A binder for this site must cover a hydrophobic stretch of helix while accommodating the arginines, glutamates and polar loops around it. Burying nonpolar surface is favourable, but stripping water from a charge is costly unless a partner replaces it. The target is a non-specific serine/threonine protein kinase from Equus, possibly a single domain of it, and the binder is a 64-residue minibinder with two helices. Every structure and binding effect described here is computed rather than measured.

Target sequence: MLPGLADTSAGRQTCLHDYRVLRTLGEGSFGKVKLALHIPTGTEVAIKIISKKEQSASTAKNLLCEVHSLKTLRHPHIVGLLEVISTEDTLFLVTEFVSGGDMHDHLMKHGPLTEEEARDRFRQLVSALQYCHRRGVVHRDLKPENVLLDPAGSLFATLGGAAEGLGAPQKTRWQ

Starting binder: MSEEIKEMIDDLKDLLKDDLRFLYARAKDSDDKDSSDSFRRFIRRFRHVIRSYIQFFFRLLYYR

A model of the two together, with the target as the first chain:
Amino acid sequence: MLPGLADTSAGRQTCLHDYRVLRTLGEGSFGKVKLALHIPTGTEVAIKIISKKEQSASTAKNLLCEVHSLKTLRHPHIVGLLEVISTEDTLFLVTEFVSGGDMHDHLMKHGPLTEEEARDRFRQLVSALQYCHRRGVVHRDLKPENVLLDPAGSLFATLGGAAEGLGAPQKTRWQ
Amino acid sequence: MSEEIKEMIDDLKDLLKDDLRFLYARAKDSDDKDSSDSFRRFIRRFRHVIRSYIQFFFRLLYYR
């Protein structure tokens, strides 16, 4: 069907064909995170790859709706969700790439922060969390593995894995 | 603990009290007929979240 094919090929300008995977950044409980190049703009992004196979159709639909609401969140200390690409079996979350790694790795390599550094990073985080709360989003899995750093040491909270809308039914569970 | 850390924890508590009022008002507007039970569940979940934020802060200082 030509209209259906056009709709399929109109995975739009931001479909997976626009991205070239460069390397694996890490693995989480639900899949891998890849570094990729967005070919049309030449910018680096991170892509979180989540399998849908373990979800019912209604659960997968609720998950997609919740993830789309996260696309509206923009804050200097939140990793921006740029695009959500859904295929039959897989959900791809395209986010900003933050190149300094996660806080867990930082603490392992350099030891604990000083009190002054910890206060500065925590104030950055609190600013991000308040922003989310004002929009009905609560981060439910805050740990050093879910917090990224840029080269200047600024903190960025990730939304993958734990954010949820406060009006969501109890039945929809995602980390 | 230093006075700066104590002050920061107090500021966090004040911020969370304000957020709690806002978040409760939003939950009340969800047309949930069981609003009192929903509020109690909301408060319990939010307390857990607060503990995780404070625990995160101390892991930055005392990570082992």

Each trial mutates the parent sequence, the best design so far, and is compared with it. Residues numbered up to 64 belong to the binder, and those above 100 to the target.

The first trial, p.Phe56Leu, replaces a second-helix ring that lies against target Leu125, Leu142, Lys143, Pro144 and Val147. Predicted binding falls relative to the parent sequence, which is retained. The variant has no reliable modelled placement, perhaps because leucine fills this hollow poorly in the starting arrangement.

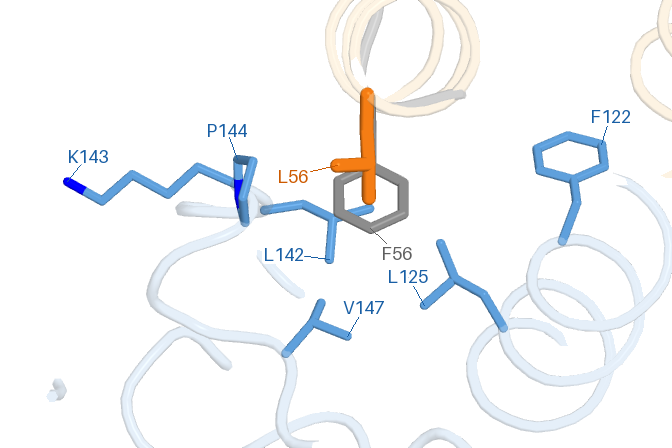
p.Phe56Leu near target Leu125, Leu142 and Pro144, with the old side chain gray, the new one orange and target residues blue. Here and below, any dashes link polar atoms that lie close in one sampled model; only those that persist from model to model count as bonds in the text.

The binder is next altered by p.Glu4Pro, where the glutamate only grazes target Arg119. Its predicted grip tightens, and the mutation is carried forward. Pro4 rests against Glu115, Glu116 and Arg119, and the binder shifts so that Glu7 forms salt bridges with Arg119 and Arg123. Proline is well tolerated at the start of a helix, and removing a negative charge near the target's glutamates may also help.

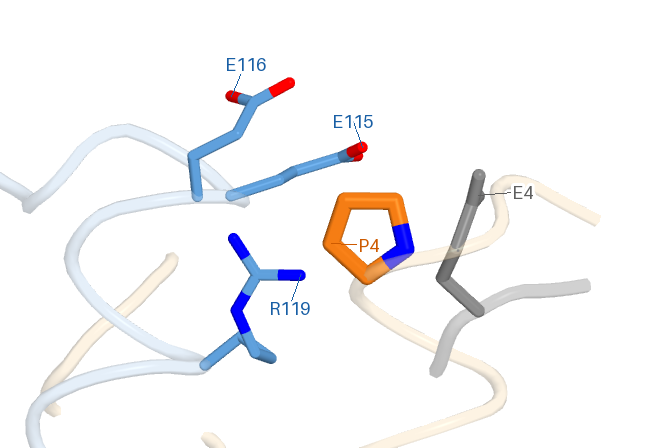
p.Glu4Pro beside target Glu115, Glu116 and Arg119.

The combination p.Pro4Asn + p.Tyr62Trp changes that proline and a tyrosine that skims target Pro112. The binder is predicted to bind more loosely, so both are discarded. Asn4 loses Glu116, while Trp62 remains peripheral. The reduced coverage at position 4 is a plausible but unisolated cause.

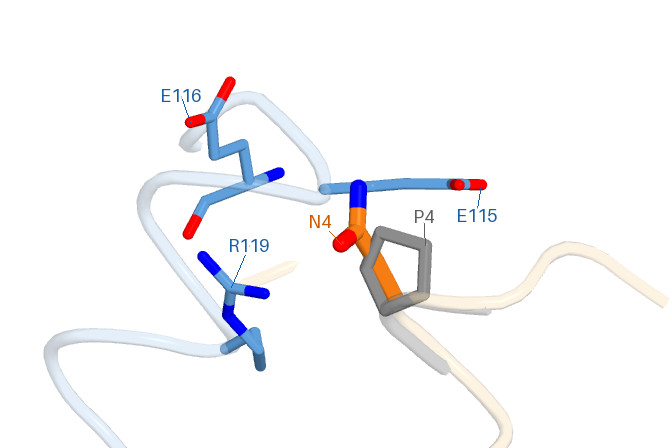
p.Pro4Asn with target Glu115, Glu116 and Arg119.

With p.Phe56Ile, the trial again concerns the ring between target Leu125 and Pro144. Predicted binding drops sharply, and Phe56 stays. No dependable complex emerges, suggesting that a smaller aliphatic side chain cannot replace the ring in these surroundings.

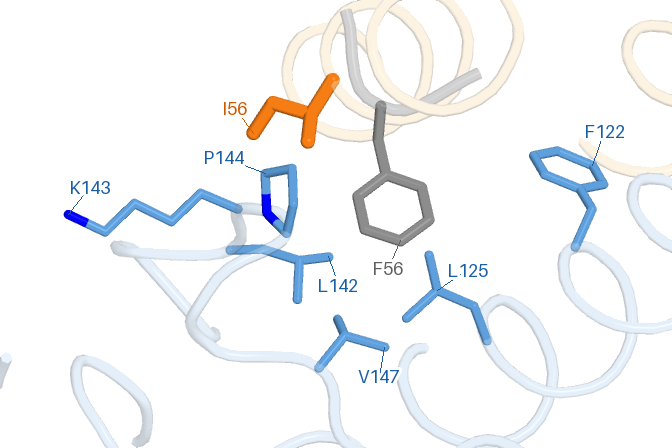
p.Phe56Ile among target Leu125, Leu142, Pro144 and Val147.

In p.Asp18Thr + p.Phe22Met + p.Phe57Pro, the outgoing residues respectively hydrogen-bond to target Gln130, contact Leu166 and brush Phe122. The modelled grip loosens greatly, and the parent sequence stands. The variant's position is uncertain. Proline within the second helix would disrupt backbone hydrogen bonding, making it the leading suspect.

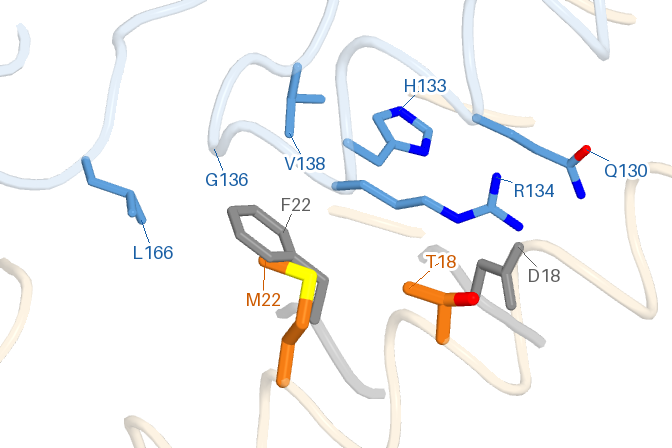
p.Phe22Met + p.Asp18Thr, laid onto the earlier design's pose, near target Gln130 and Leu166.

The set p.Ile5Val + p.Leu15Asp + p.Asp19Ala alters the first helix, where Ile5 meets target Glu115, Leu15 covers Val126, Leu129 and Gln130, and Asp19 hydrogen-bonds to His133. The binder is expected to bind far more loosely, and the set is dropped. It finds no convincing placement. A carboxylate facing nonpolar surface and the removal of a hydrogen-bonding group could both contribute.

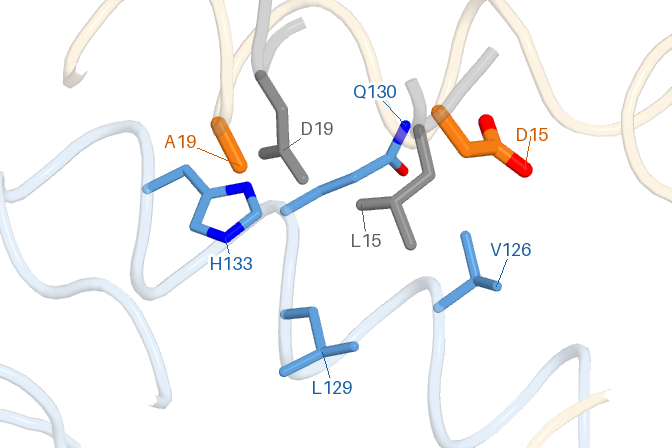
p.Leu15Asp + p.Asp19Ala, laid onto the earlier design's pose, with target Val126, Leu129, Gln130 and His133.

The pair p.Val49Asp + p.Ser52Asn replaces residues in marginal contact with target Val138 and Leu142, respectively. Predicted binding rises, and both enter the parent sequence. Asp49 lightly approaches Val138 and Arg140, while Asn52 has no steady partner. The aspartate may offset repulsion between binder Arg45 and target Arg140, now close together, although such faint contacts explain little.

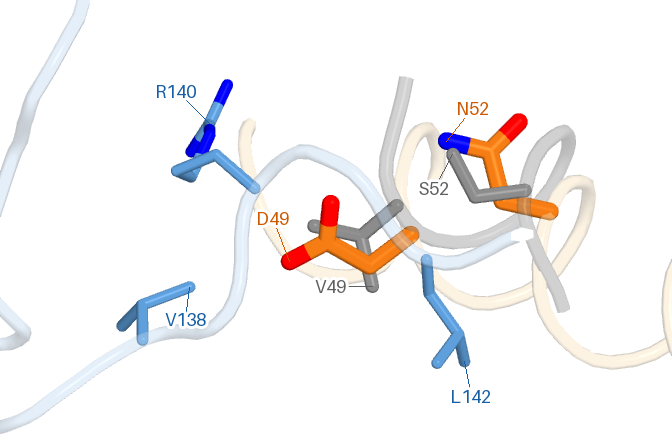
p.Val49Asp + p.Ser52Asn near target Val138, Arg140 and Leu142.

The binder then receives p.Glu7Asp + p.Asp11Tyr, at acids that form salt bridges with target Arg119 and Arg123, respectively. Its predicted grip weakens greatly, and neither is kept. Asp7 makes no lasting contact, and Tyr11 merely skims Val126. Shortening one acid and removing the other probably leaves the arginines poorly compensated.

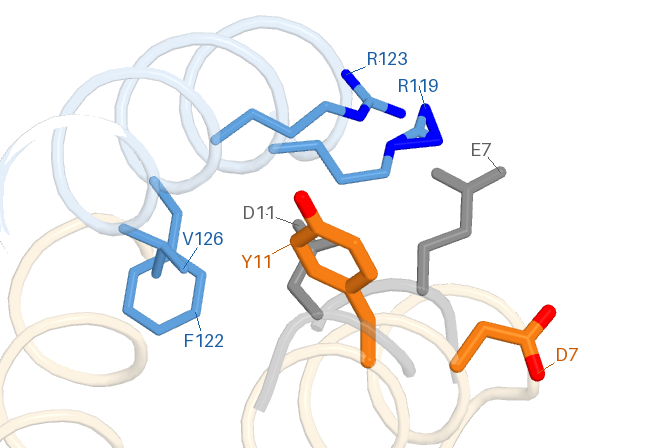
p.Asp11Tyr + p.Glu7Asp near target Arg119, Arg123 and Val126.

In p.Glu7Asp + p.Leu15Lys + p.Tyr53Phe, Glu7 starts paired with target Arg119, Leu15 against Leu129, Gln130 and His133, and Tyr53 against Phe122, Leu129 and Leu142. Binding is expected to be much looser, so the parent sequence remains. The binder shifts, Asp7 again disengages, and Lys15 retains only Gln130. Phe53 adds Leu125 and Val126, apparently too little to repay those losses.

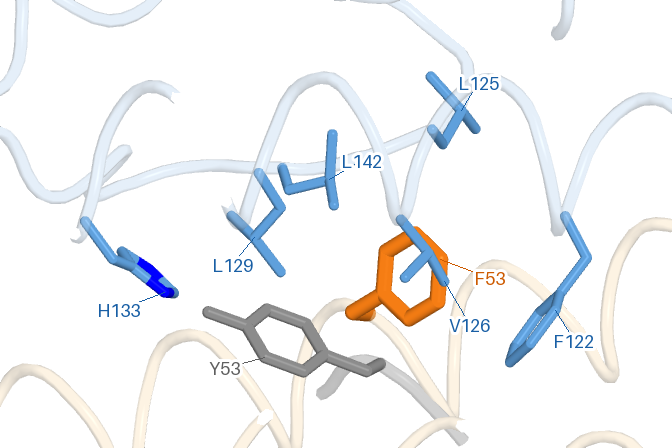
p.Tyr53Phe among target Phe122, Leu125, Val126, Leu129 and Leu142.

The mutation p.Phe56Ile is now tried in the current background, where the ring contacts target Phe122, Leu125, Lys143, Pro144 and Val147. Predicted binding falls steeply, and the change is rejected. Once more the complex cannot be placed reliably, so the changes at 49 and 52 do not appear to make the ring dispensable.

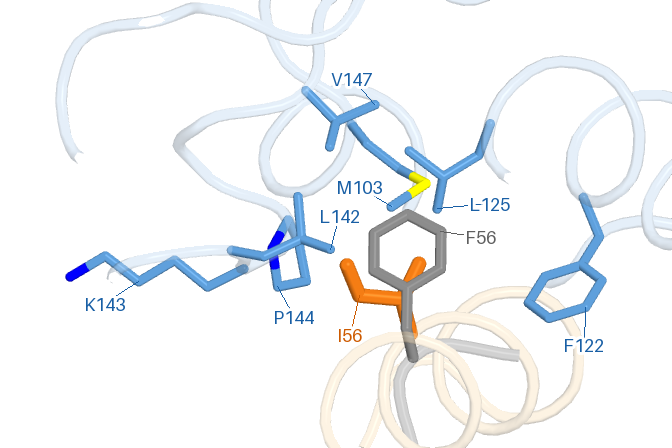
p.Phe56Ile with target Phe122, Leu125, Pro144 and Val147.

The pair p.Met8Ala + p.Tyr53Ala trims a methionine touching target Phe122 and a tyrosine touching Phe122, Leu129 and Leu142. The modelled grip tightens, and both are adopted. Ala8 still reaches Phe122, Ala53 makes only light contacts, and binder Phe46 gains His133 and Val138. Less bulk may let the helices settle better against the target, though neither mutation can be credited separately.

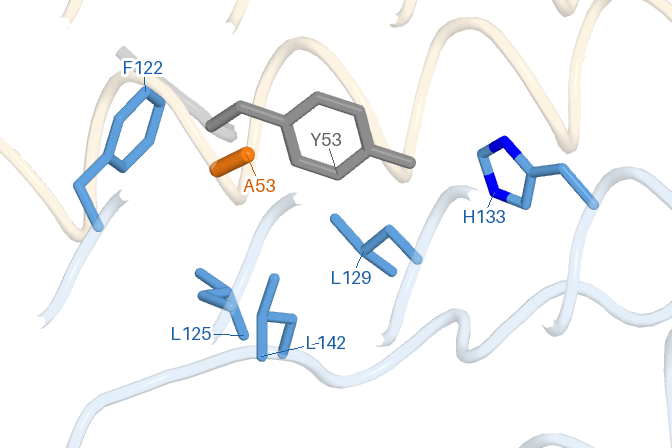
p.Tyr53Ala facing target Phe122, Leu125, Leu129 and Leu142.

Next, p.Pro4Met + p.Leu15Phe changes the proline beside target Glu115, Glu116 and Arg119 and the leucine over Val126, Leu129 and Gln130. The binder is predicted to bind much more loosely, and both are set aside. Met4 keeps the same partners, but Phe15 loses Leu129 and Glu7 loses its salt bridges. The larger side chains may displace the first helix.

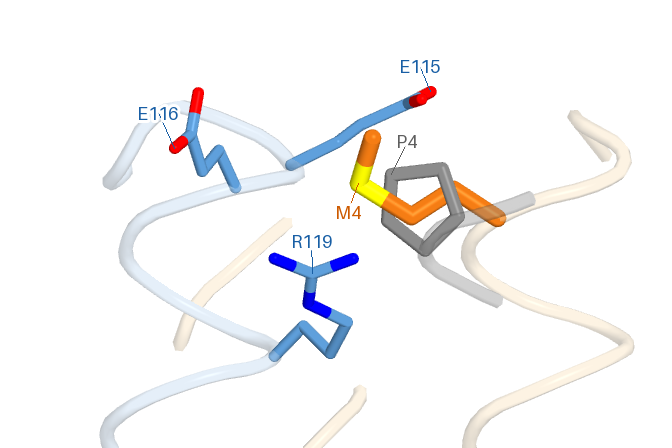
p.Pro4Met against target Glu115, Glu116 and Arg119.

The trial p.Leu15Val + p.Phe56Ile + p.Leu60Met involves the same leucine over target Val126, the ring near Leu125 and Pro144, and a leucine against Met103, Leu113 and Ala118. Predicted binding increases, and all three are carried forward. Val15 holds Val126 and Gln130, while Ile56 contacts Leu125, Leu142, Lys143 and Pro144. Met60 preserves the leucine's contacts, including a backbone hydrogen bond to Leu113, and extends to Arg121 and Phe122. Isoleucine at 56 was unfavourable alone, so its acceptance probably depends on context, perhaps the longer Met60 or the earlier trimming at 53.

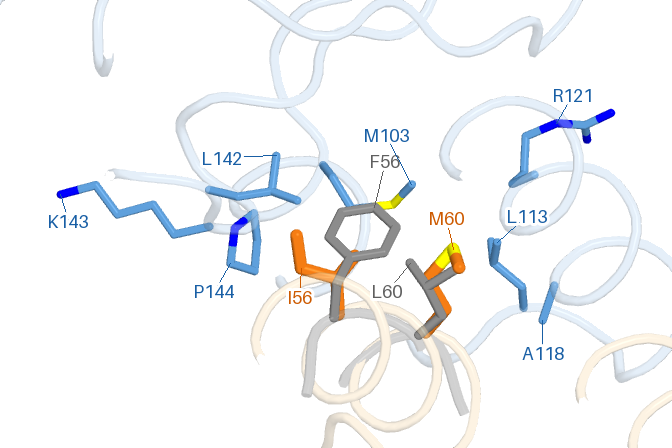
p.Leu60Met + p.Phe56Ile with target Met103, Leu113, Arg121, Leu142 and Pro144.

The binder is altered by p.Asp18Glu + p.Phe57Ile, where Asp18 makes a backbone hydrogen bond with target Arg134 and Phe57 lies on Ala118 and Phe122. Its predicted grip loosens markedly, and the parent sequence is kept. Glu18 gains a salt bridge to Arg134, but Ile57 loses Ala118 and Leu23 loses Trp174. An exposed ion pair may be poor compensation for this packing.

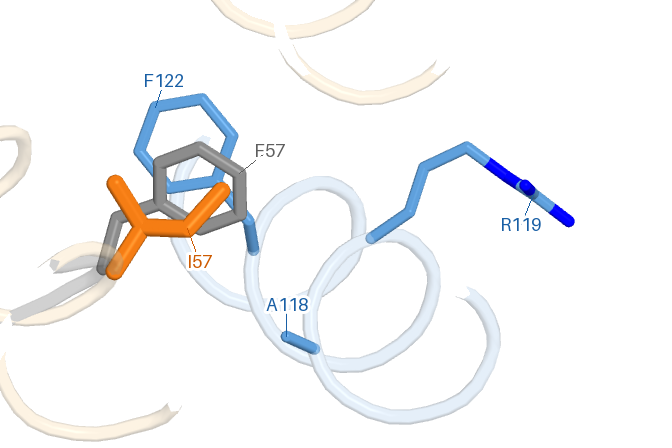
p.Phe57Ile beside target Ala118 and Phe122.

Both residues changed by p.Leu23Gln + p.Phe39Ile rest against target Trp174. The variant is expected to bind far more weakly and is not retained. Gln23 only brushes His133, Ile39 has no stable partner, and Arg26 and Phe42 also leave Trp174. The cluster around this indole appears to need nonpolar side chains with sufficient reach.

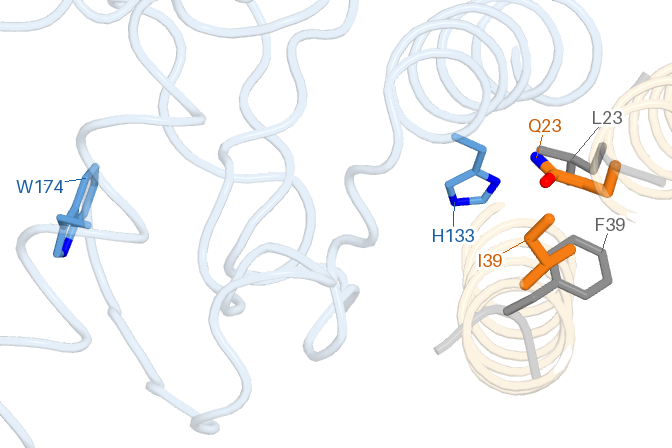
p.Leu23Gln + p.Phe39Ile near target His133 and Trp174.

The pair p.Pro4Ile + p.Leu23Phe revisits the proline at target Glu115, Glu116 and Arg119 and the leucine at Trp174. Predicted binding is essentially flat, and the parent sequence stays. Ile4 keeps the proline's partners, and Phe23 adds His133 and Arg134, while Arg26 loses its hydrogen bond to the Arg134 backbone. Both positions seem to tolerate these nonpolar replacements, unless opposing effects cancel.

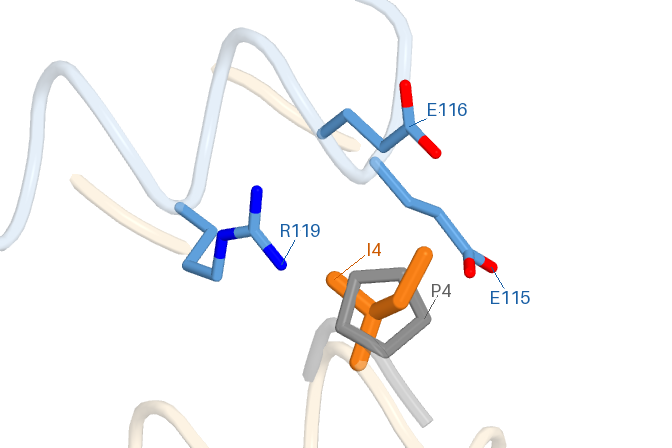
p.Pro4Ile with target Glu115, Glu116 and Arg119.

In p.Leu12Glu + p.Phe39Met, the leucine covers target Phe122 and Val126, and the phenylalanine meets Trp174. The modelled grip is greatly loosened, and both are rejected. Glu12 remains on the hydrophobic patch, touching Arg123 without a salt bridge, while Met39 leaves Trp174 and only grazes Thr172. An unpaired charge and a lost aromatic contact are both plausible costs.

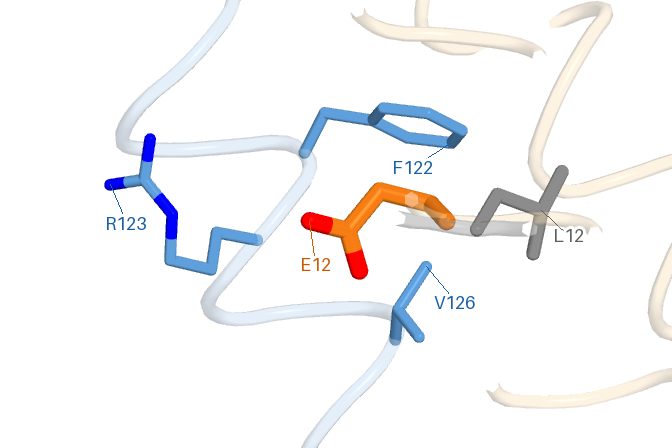
p.Leu12Glu against target Phe122, Arg123 and Val126.

The pair p.Arg26His + p.Arg59Val replaces an arginine that contacts target Trp174 and hydrogen-bonds to the backbone of Arg134 and Gln175, and another that skims Leu107 and Pro144. The binder is predicted to bind about as before, leaving the parent sequence unchanged. His26 has no steady contact and Val59 remains marginal, suggesting that these peripheral arginines contribute little to the modelled binding.

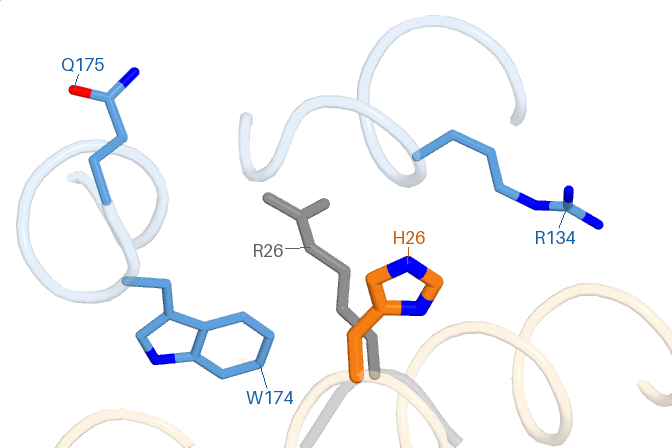
p.Arg26His near target Arg134, Trp174 and Gln175.

The best design overall carries p.Glu4Pro + p.Met8Ala + p.Leu15Val + p.Val49Asp + p.Ser52Asn + p.Tyr53Ala + p.Phe56Ile + p.Leu60Met. It is predicted to bind far better than the starting binder, with a confidently modelled interface.

Final binder: MSEPIKEAIDDLKDVLKDDLRFLYARAKDSDDKDSSDSFRRFIRRFRHDIRNAIQIFFRMLYYR

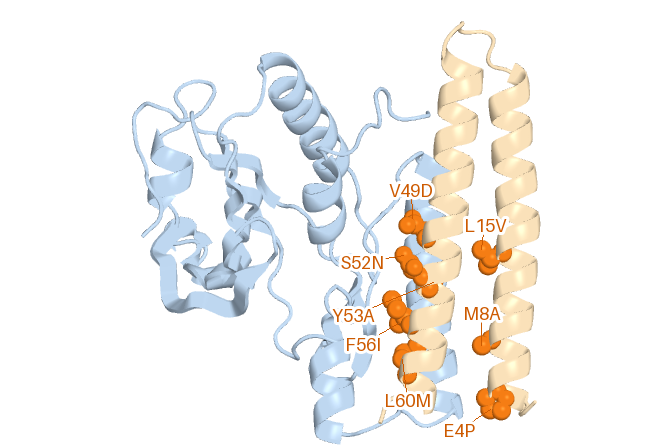
The whole final complex, with the target pale blue, the binder pale orange and side chains that differ from the start as orange spheres.

The predictions favour a closely fitted nonpolar core over target Ala118, Phe122, Leu125 and Val126, supplied by binder Leu12, Val15, Phe57 and Met60, with small residues at 8 and 53. Position 56 needs a hydrophobic side chain near Leu142 and Pro144, phenylalanine in the earlier backgrounds and isoleucine only alongside other changes. Target Trp174 is best served by a nonpolar residue at 23 and the rings at 39 and 42. At the rim, the predictions favour proline or isoleucine at 4, and Glu7 and Asp11 facing target Arg119 and Arg123. In the final model, Asp19 pairs with Arg134, and Asp49 hydrogen-bonds to His133 and the backbone of His139 and Arg140.

The changes to avoid, inferred mostly from combined mutations, are charges at 12 or 15, a bulky ring at 15, a shortened acid at 7, proline within the second helix, and removal of the rings at 39 or 57.